# Designing a minibinder for a rat J domain

The target was the J domain of rat DnaJ homolog subfamily C member 22.

Target sequence: LAHQVLGIPEGATNEEIHRSYRDLVKVWHPDHNRHQTEEAQRHFLEIQAAYEVLSQPKKPRASWR

Starting binder: SLEELKEKYLKEIEELKEKIEKMLEKAKKGSRREKILAFMDIMYDILSLDEEVEKRLEKVPGGEEVLKELLDIIMDMLEEAKAKMKKILAASQ

Predicted structure:
């Protein structure tokens, strides 16, 4: 589910997860969504939650990037 | 020079940390909507620097260690800012 939100495959590397998140945060920034600010906030929160699920460290920091 | 690039980005990281602290303080006083907007702005600023550093240094011969060091510092800043914003949002219940 979180992978679907970020638009990446389930086997995605940490780098792919990070890069997708980075791209999506820019897509939904208010500067690009001036007429749909509430929609942009909902998408951001969804994207943020998905990233946190996929990027939570299961081991010490070595796997972040 | 590679050393000059590293010093430049370390300075930019410090300036961004200061900006983020001000944004966090302002967000504490805001509505839930204003807090979410601050969260979006903070993540956007950090991730924009992340992308800039990556793109600038990925093609520099011998720059791999500097790139890794800078991206690790930026990731630490991102995780710290995220944790603070989550506390601010949780307090607004």
């Amino acid at each position: 589910l979180a992978h679907q939100v970020l638009g990446i495959p389930e086997g995605a590397t940490n780098e792919e997860i990070h890069r997708s998140y980075r791209d999506l945060v820019k897509v939904w920034h208010p500067d690009h969504n001036r007429h749909q600010t509430e929609e942009a906030q909902r998408h951001f929160l969804e994207i943020q939650a998905a990233y946190e699920v996929l990027s939570q460290p299961k081991k010490p920091r070595a796997s972040w990037r | 020079s590679l050393e000059e690039l590293k010093e430049k980005y370390l300075k930019e990281i410090e300036e961004l940390k200061e900006k983020i602290e001000k944004m966090l303080e302002k967000a504490k006083k805001g509505s839930r909507r204003e807090k979410i907007l601050a969260f979006m702005d903070i993540m956007y600023d950090i991730l924009s620097l992340d992308e800039e550093v990556e793109k600038r240094l990925e093609k520099v011969p011998g720059g791999e260690e500097v790139l890794k060091e800078l991206l690790d510092i930026i990731m630490d800043m991102l995780e710290e800012a995220k944790a603070k914003m989550k506390k601010i949002l949780a307090a607004s219940q």

Every structure and outcome here came from computed predictions of the interface, and no affinity was measured.

## The binder's second helix and its neighbours

The first design made the substitutions R33K and Y44W. Binder R33 had formed a salt bridge with target E38 and a backbone hydrogen bond to target Q41, while Y44 lay against the target's K26 and H29. Predicted affinity fell, so the starting binder remained the incumbent, the best design so far. Lysine preserved the arginine's contacts, and tryptophan kept the tyrosine's while adding target H32, so the contacts do not explain the loss.

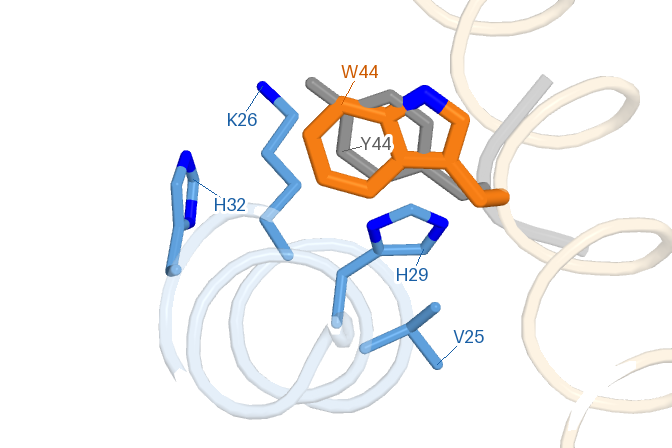
Y44W beside target V25, K26, H29 and H32, with the old side chain in gray, the new one in orange and target residues in blue. Here and below, any dashes link polar atoms that lie close in one sampled model; some don't hold up in repeat predictions, and the text doesn't count them.

Next came E54Y and K82R. Binder E54 had made salt bridges with target R19, R22 and R65, despite the target's acidic E15 nearby, and K82 had touched target E52. The pair was expected to reduce affinity. The new arginine hydrogen-bonded to target Y21 and Q48, but the tyrosine found no lasting partner. Losing a negative charge among arginines probably outweighed the gains.

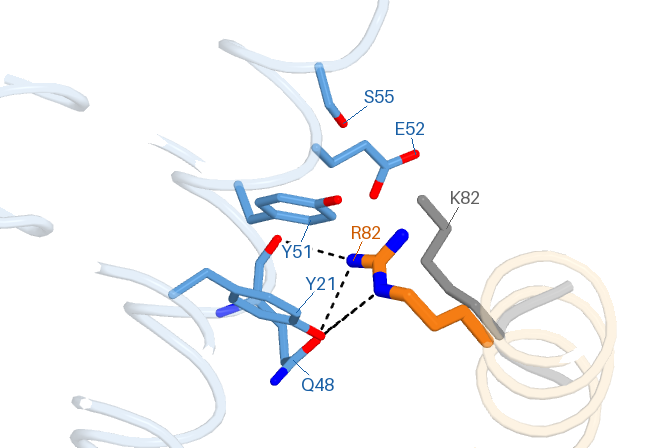
K82R with target Y21, Q48, Y51, E52 and S55.

M40N and E54H replaced a methionine nestled among target P30, A40, Q41 and F44, along with that same glutamate. By the model, this design was far less likely to bind. The binder settled in a different position, with N40 hydrogen-bonding to target Y21 and H54 to target E15. A short polar amide seems a poor filler for a largely nonpolar hollow, though the lost salt bridges could also be responsible.

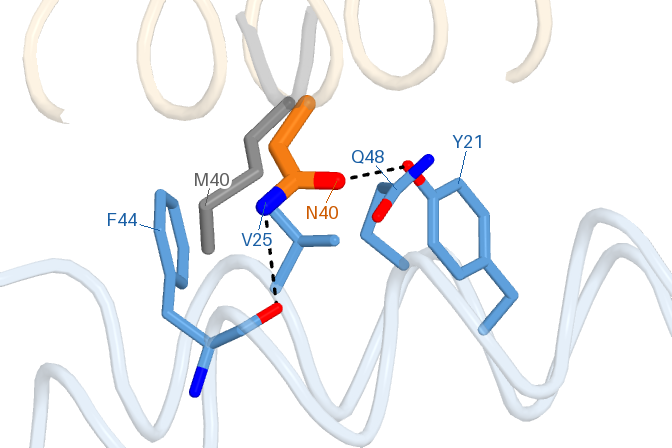
M40N with target Y21, V25, F44 and Q48, the old binder overlaid on the new pose.

R33E reversed the charge facing target E38, and L47Q replaced a leucine resting on target Y21, R22 and V25. Predicted affinity fell sharply. Binder E33 only grazed the target, and Q47 lost touch with target V25. The charge reversal and the polar group on a hydrophobic patch are both plausible causes.

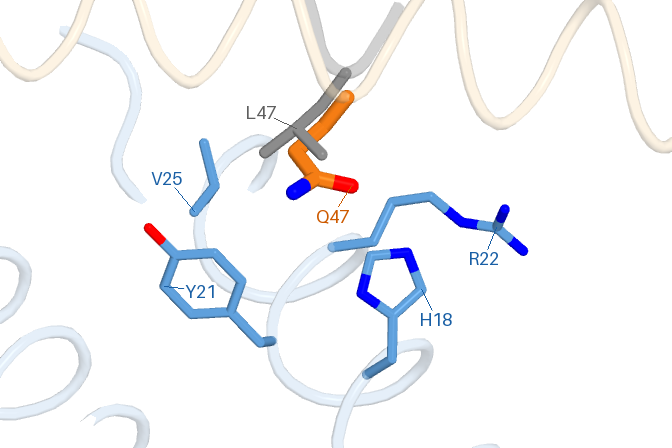
L47Q with target H18, Y21, R22 and V25.

L37I and L47V exchanged two leucines, one against target Q41 and the other on that same patch. The model made binding less likely. Binder I37 merely brushed target P30 and Q41, while V47 traded target Y21 for K26. Side chains that branch next to the backbone may fit these spots less well than leucine, and they are also less favorable in helices.

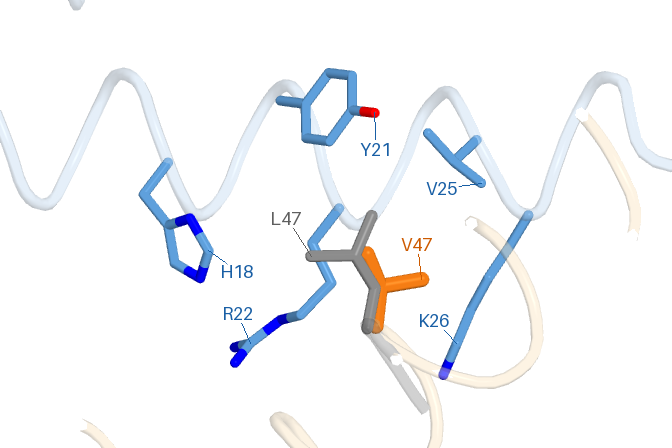
L47V with target H18, Y21, R22, V25 and K26.

## Around the target's H18 and R22

Still working from the starting binder, the next design combined D50Y and M75F. D50 had hydrogen-bonded to target H18 and formed salt bridges with target R22 and R65; M75 had also touched that histidine. A large drop in predicted affinity followed. Phenylalanine maintained the histidine contact, but tyrosine only skimmed target R22, and binder E54 lost its bridges to target R19 and R65. Disruption of this charged network is the likeliest explanation.

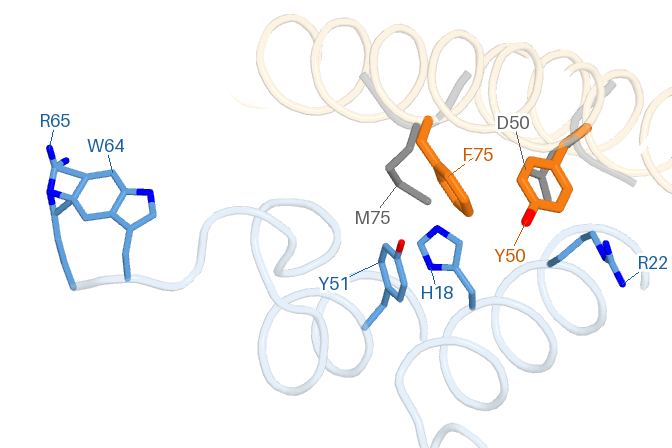
M75F and D50Y with target H18, R22, Y51, W64 and R65.

D41H altered an aspartate hydrogen-bonded to target H29, and E54S shortened the residue bridging the target's arginines. Together they were expected to reduce affinity greatly. Binder H41 leaned on target H29 and P30, while S54 made no stable contact. Every design that removed the charge at 54 had fared worse, suggesting that it mattered, although it was never changed alone.

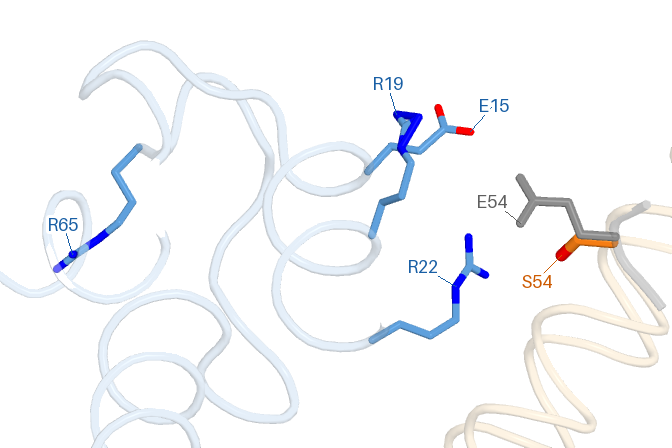
E54S with target E15, R19, R22 and R65.

M43A trimmed a side chain touching target F44, and D50Q neutralized the aspartate held by target H18, R22 and R65. Predicted affinity declined. Alanine still reached the phenylalanine, and glutamine hydrogen-bonded to target H18 and R22. However, the salt bridges at 50 disappeared, along with some from binder E54. Neutral hydrogen bonds may only partly replace paired charges.

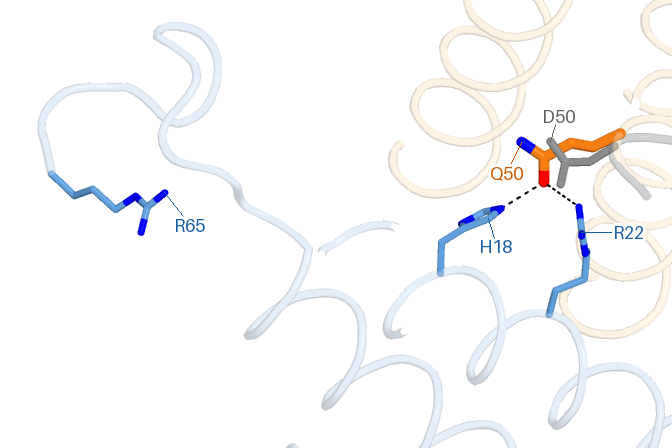
D50Q with target H18, R22 and R65.

D50N swapped the same bridging aspartate for its amide, alongside E79R at a position with no regular target partner. The model rated this design much less likely to bind. Neither new residue engaged the target consistently, and binder E54 let go of target R19. Asparagine is nearly the same shape as aspartate, which points toward charge, though an extra arginine facing a basic target may have contributed.

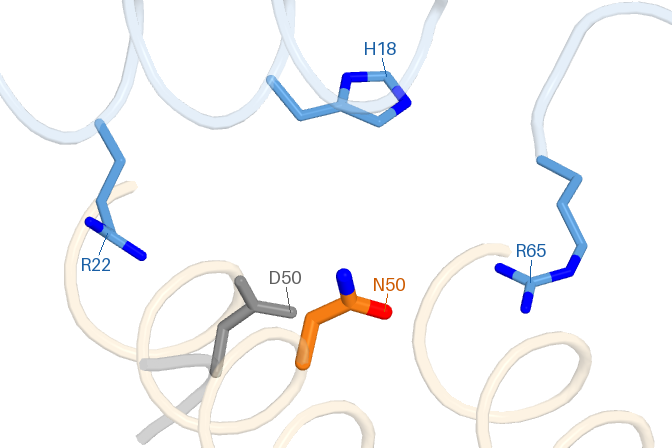
D50N with target H18, R22 and R65.

D50T and L71A changed two residues that had both contacted target R65, the first by a salt bridge and the second by packing. Modelled affinity dropped steeply. The binder moved on the target, T50 made only glancing contact with target R22, and A71 had no steady partner. Binder E54 again lost salt bridges, as it had with every replacement of D50, so the aspartate may help organize the neighbouring arginines.

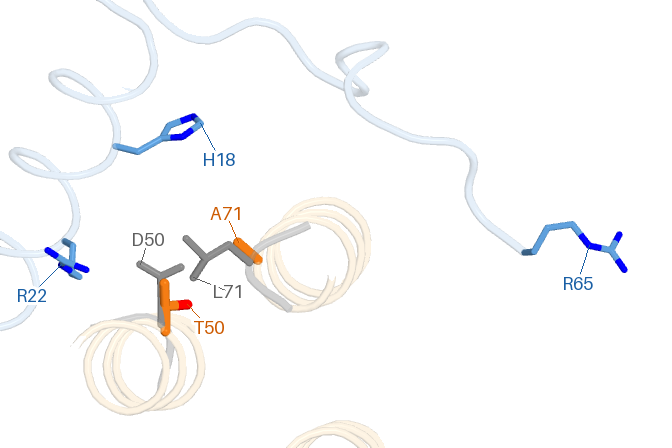
D50T and L71A with target H18, R22 and R65.

## The binder's third helix

K68D and E79M changed two positions on the third helix, neither of which had been in sustained contact with the target. Predicted affinity rose, and this design became the incumbent, carrying both substitutions forward. Binder D68 formed a salt bridge with target R65 and touched target A62, while M79 met target P57. The target's R61 also joined in, pairing with binder D50 and contacting binder L71 and D72, as target R65 left binder E54 and L71. A broader hold on the target's C-terminal stretch probably explains the gain, but neither substitution can be credited alone.

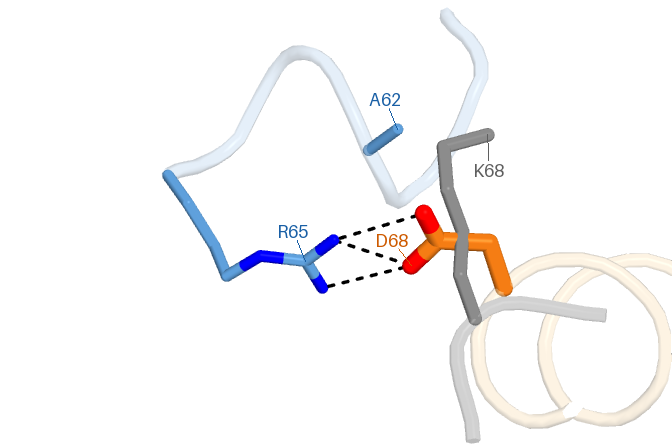
K68D with target A62 and R65.

## Facing the target's R22, D23 and K26

M43H and E51G were made on the new incumbent. M43 had touched target F44, while E51 had rested on target R22 and bridged to target K26, close to the target's acidic D23. The result was less likely to bind, by the model. Histidine kept the phenylalanine contact and hydrogen-bonded to target Y21, but glycine hardly reached the target, and binder F39 came away from target F44 and Q48. Disturbed packing or a helix loosened by glycine could account for this.

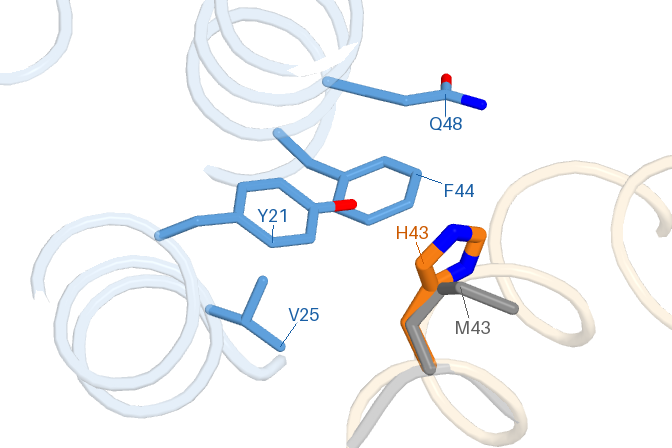
M43H with target Y21, V25, F44 and Q48.

E51D shortened the acid paired with target K26, and L71P replaced a leucine lying against target R61. This combination was expected to reduce affinity substantially. Binder D51 bridged to both target R22 and K26, but P71 lost its hold, and binder D68 and D72 lost packing contacts too. Proline lacks the backbone NH that a helix needs, so it probably distorted the third helix.

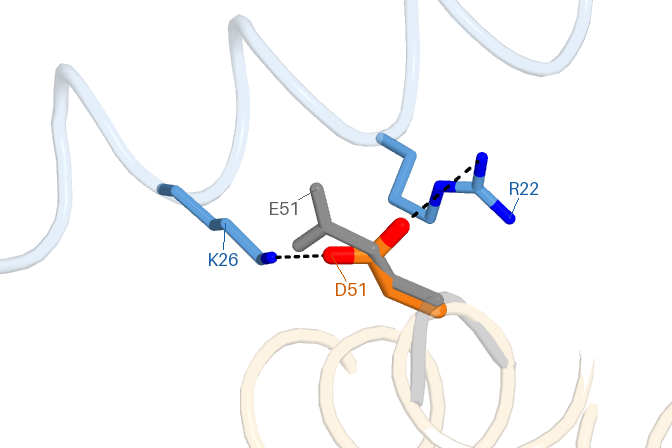
E51D with target R22 and K26.

D41Q replaced the aspartate bonded to target H29, while E51K reversed the charge opposite target K26. Predicted affinity was about unchanged, and the incumbent stayed. Glutamine retained the hydrogen bond, and lysine still rested on target R22, although it now faced a like charge. The salt bridge from position 51 thus appeared dispensable, unless small gains elsewhere masked its loss.

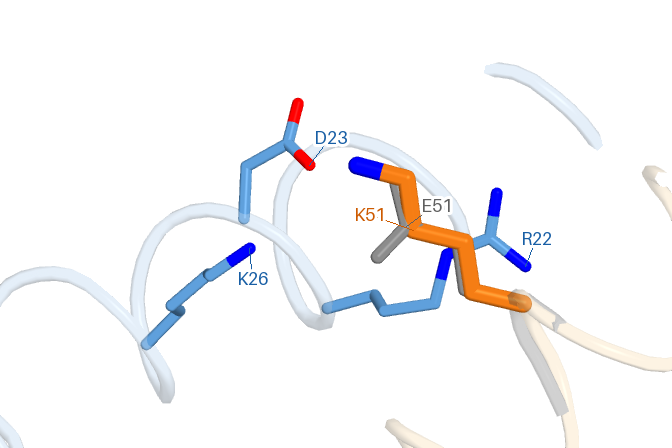
E51K with target R22, D23 and K26.

E51D returned at the position facing target K26, now with E58S, which replaced a glutamate that had only brushed target R19. The model found binding about as likely as before, and neither substitution was kept. Aspartate again bridged to target R22 and K26, while serine had no persistent partner. This tolerance for D51 strengthens the case that proline caused the earlier steep fall.

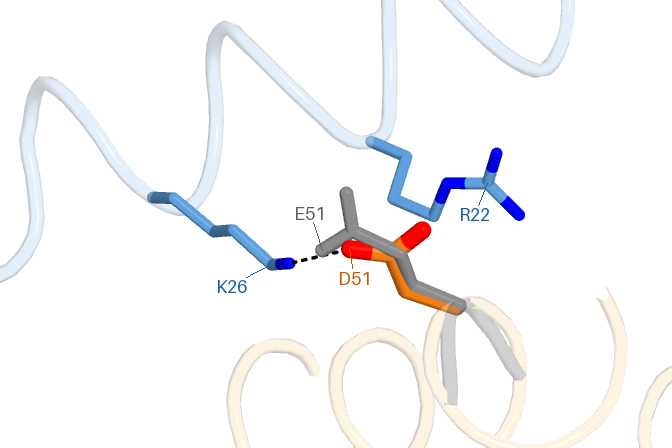
E51D beside target R22 and K26.

## From the target's H29 loop to F44 and Q48

R33S and D41Y came next. In the incumbent, R33 had only its backbone hydrogen bond to target Q41, without the original salt bridge, and binder D41 bonded to target H29. The pair was expected to enhance affinity, and both were carried into a new incumbent. Serine kept the backbone bond and added another hydrogen bond to the same glutamine. Tyrosine lay across target H29 and P30 and hydrogen-bonded to target D31. Its ring and hydroxyl may suit this loop by combining packing with a polar contact that histidine and glutamine had not made, though the serine could equally have helped.

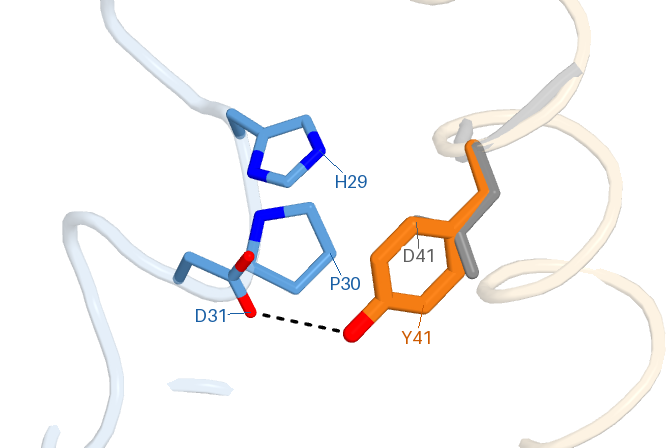
D41Y with target H29, P30 and D31.

On that background, S31N changed a binder loop residue with no regular target contact, and F39Y added a hydroxyl to a ring set against target F44 and Q48. Predicted affinity held roughly steady, leaving the incumbent in place. Asparagine stayed unengaged and tyrosine kept the same neighbours, so the ring itself probably supplied what was useful.

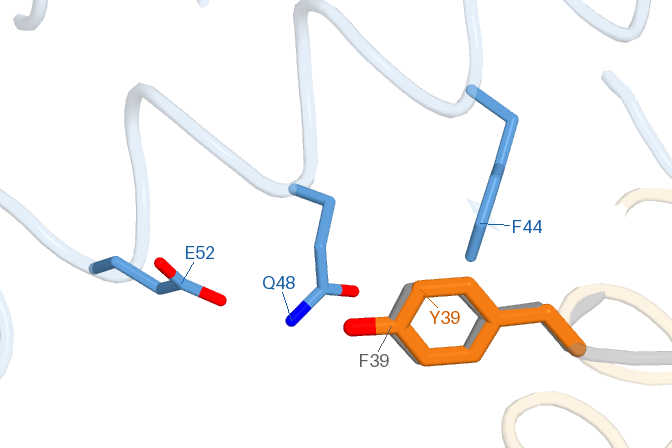
F39Y with target F44, Q48 and E52.

Another design paired F39Y, at the ring touching target F44 and Q48, with K82R, at the lysine touching target E52. There was little change in expected affinity, and neither was adopted. Tyrosine gained a hydrogen bond to target Q48, and arginine a salt bridge with target E52. Such polar contacts may do little more than repay the cost of displacing water.

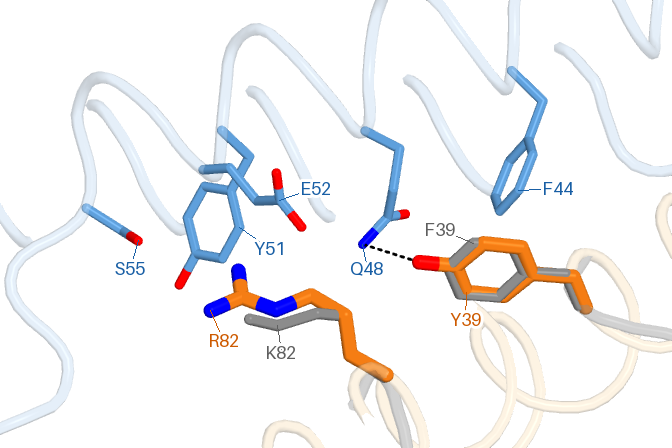
F39Y and K82R with target F44, Q48, Y51, E52 and S55.

## The whole interface

The best design overall carried R33S, D41Y, K68D and E79M. Its interface was confidently modelled, and its predicted affinity exceeded that of the starting binder.

Final binder: SLEELKEKYLKEIEELKEKIEKMLEKAKKGSRSEKILAFMYIMYDILSLDEEVEKRLEKVPGGEEVLDELLDIIMDMLMEAKAKMKKILAASQ

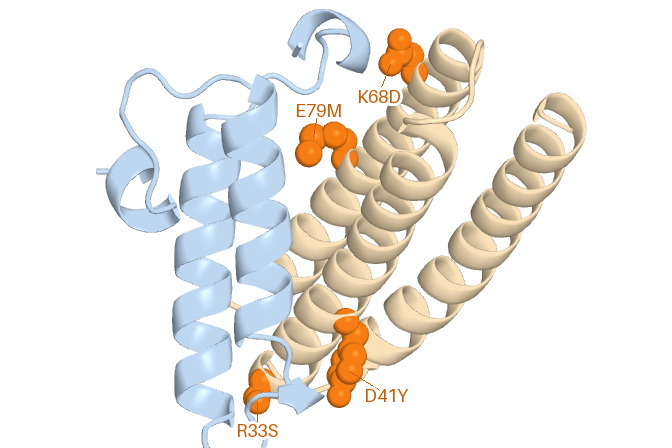
The final complex, with the target in pale blue, the binder in pale orange and side chains that differ from the start as orange spheres.

The predictions favor a binder with a hydrophobic stripe along its second helix. M40 and M43, with an aromatic ring at 39, gathered around target F44, and L47 covered target Y21 and V25. Designs that put polar or smaller residues at 40, 43 or 47 all lost predicted affinity, although each carried a second substitution.

Beside that stripe, the predictions favor acids at binder positions 50 and 54, facing the target's arginines. No design with a neutral replacement at either matched the incumbent. Position 51 was more permissive and accepted either charge.

At the edges, the favored combinations were serine at 33 with tyrosine at 41, engaging target Q41 and the H29 loop, and aspartate at 68 with methionine at 79, engaging target R65 and P57. The model argues against stripping the acids at 50 and 54, making the hydrophobic stripe polar, or placing proline, and perhaps glycine, within the contacting helices.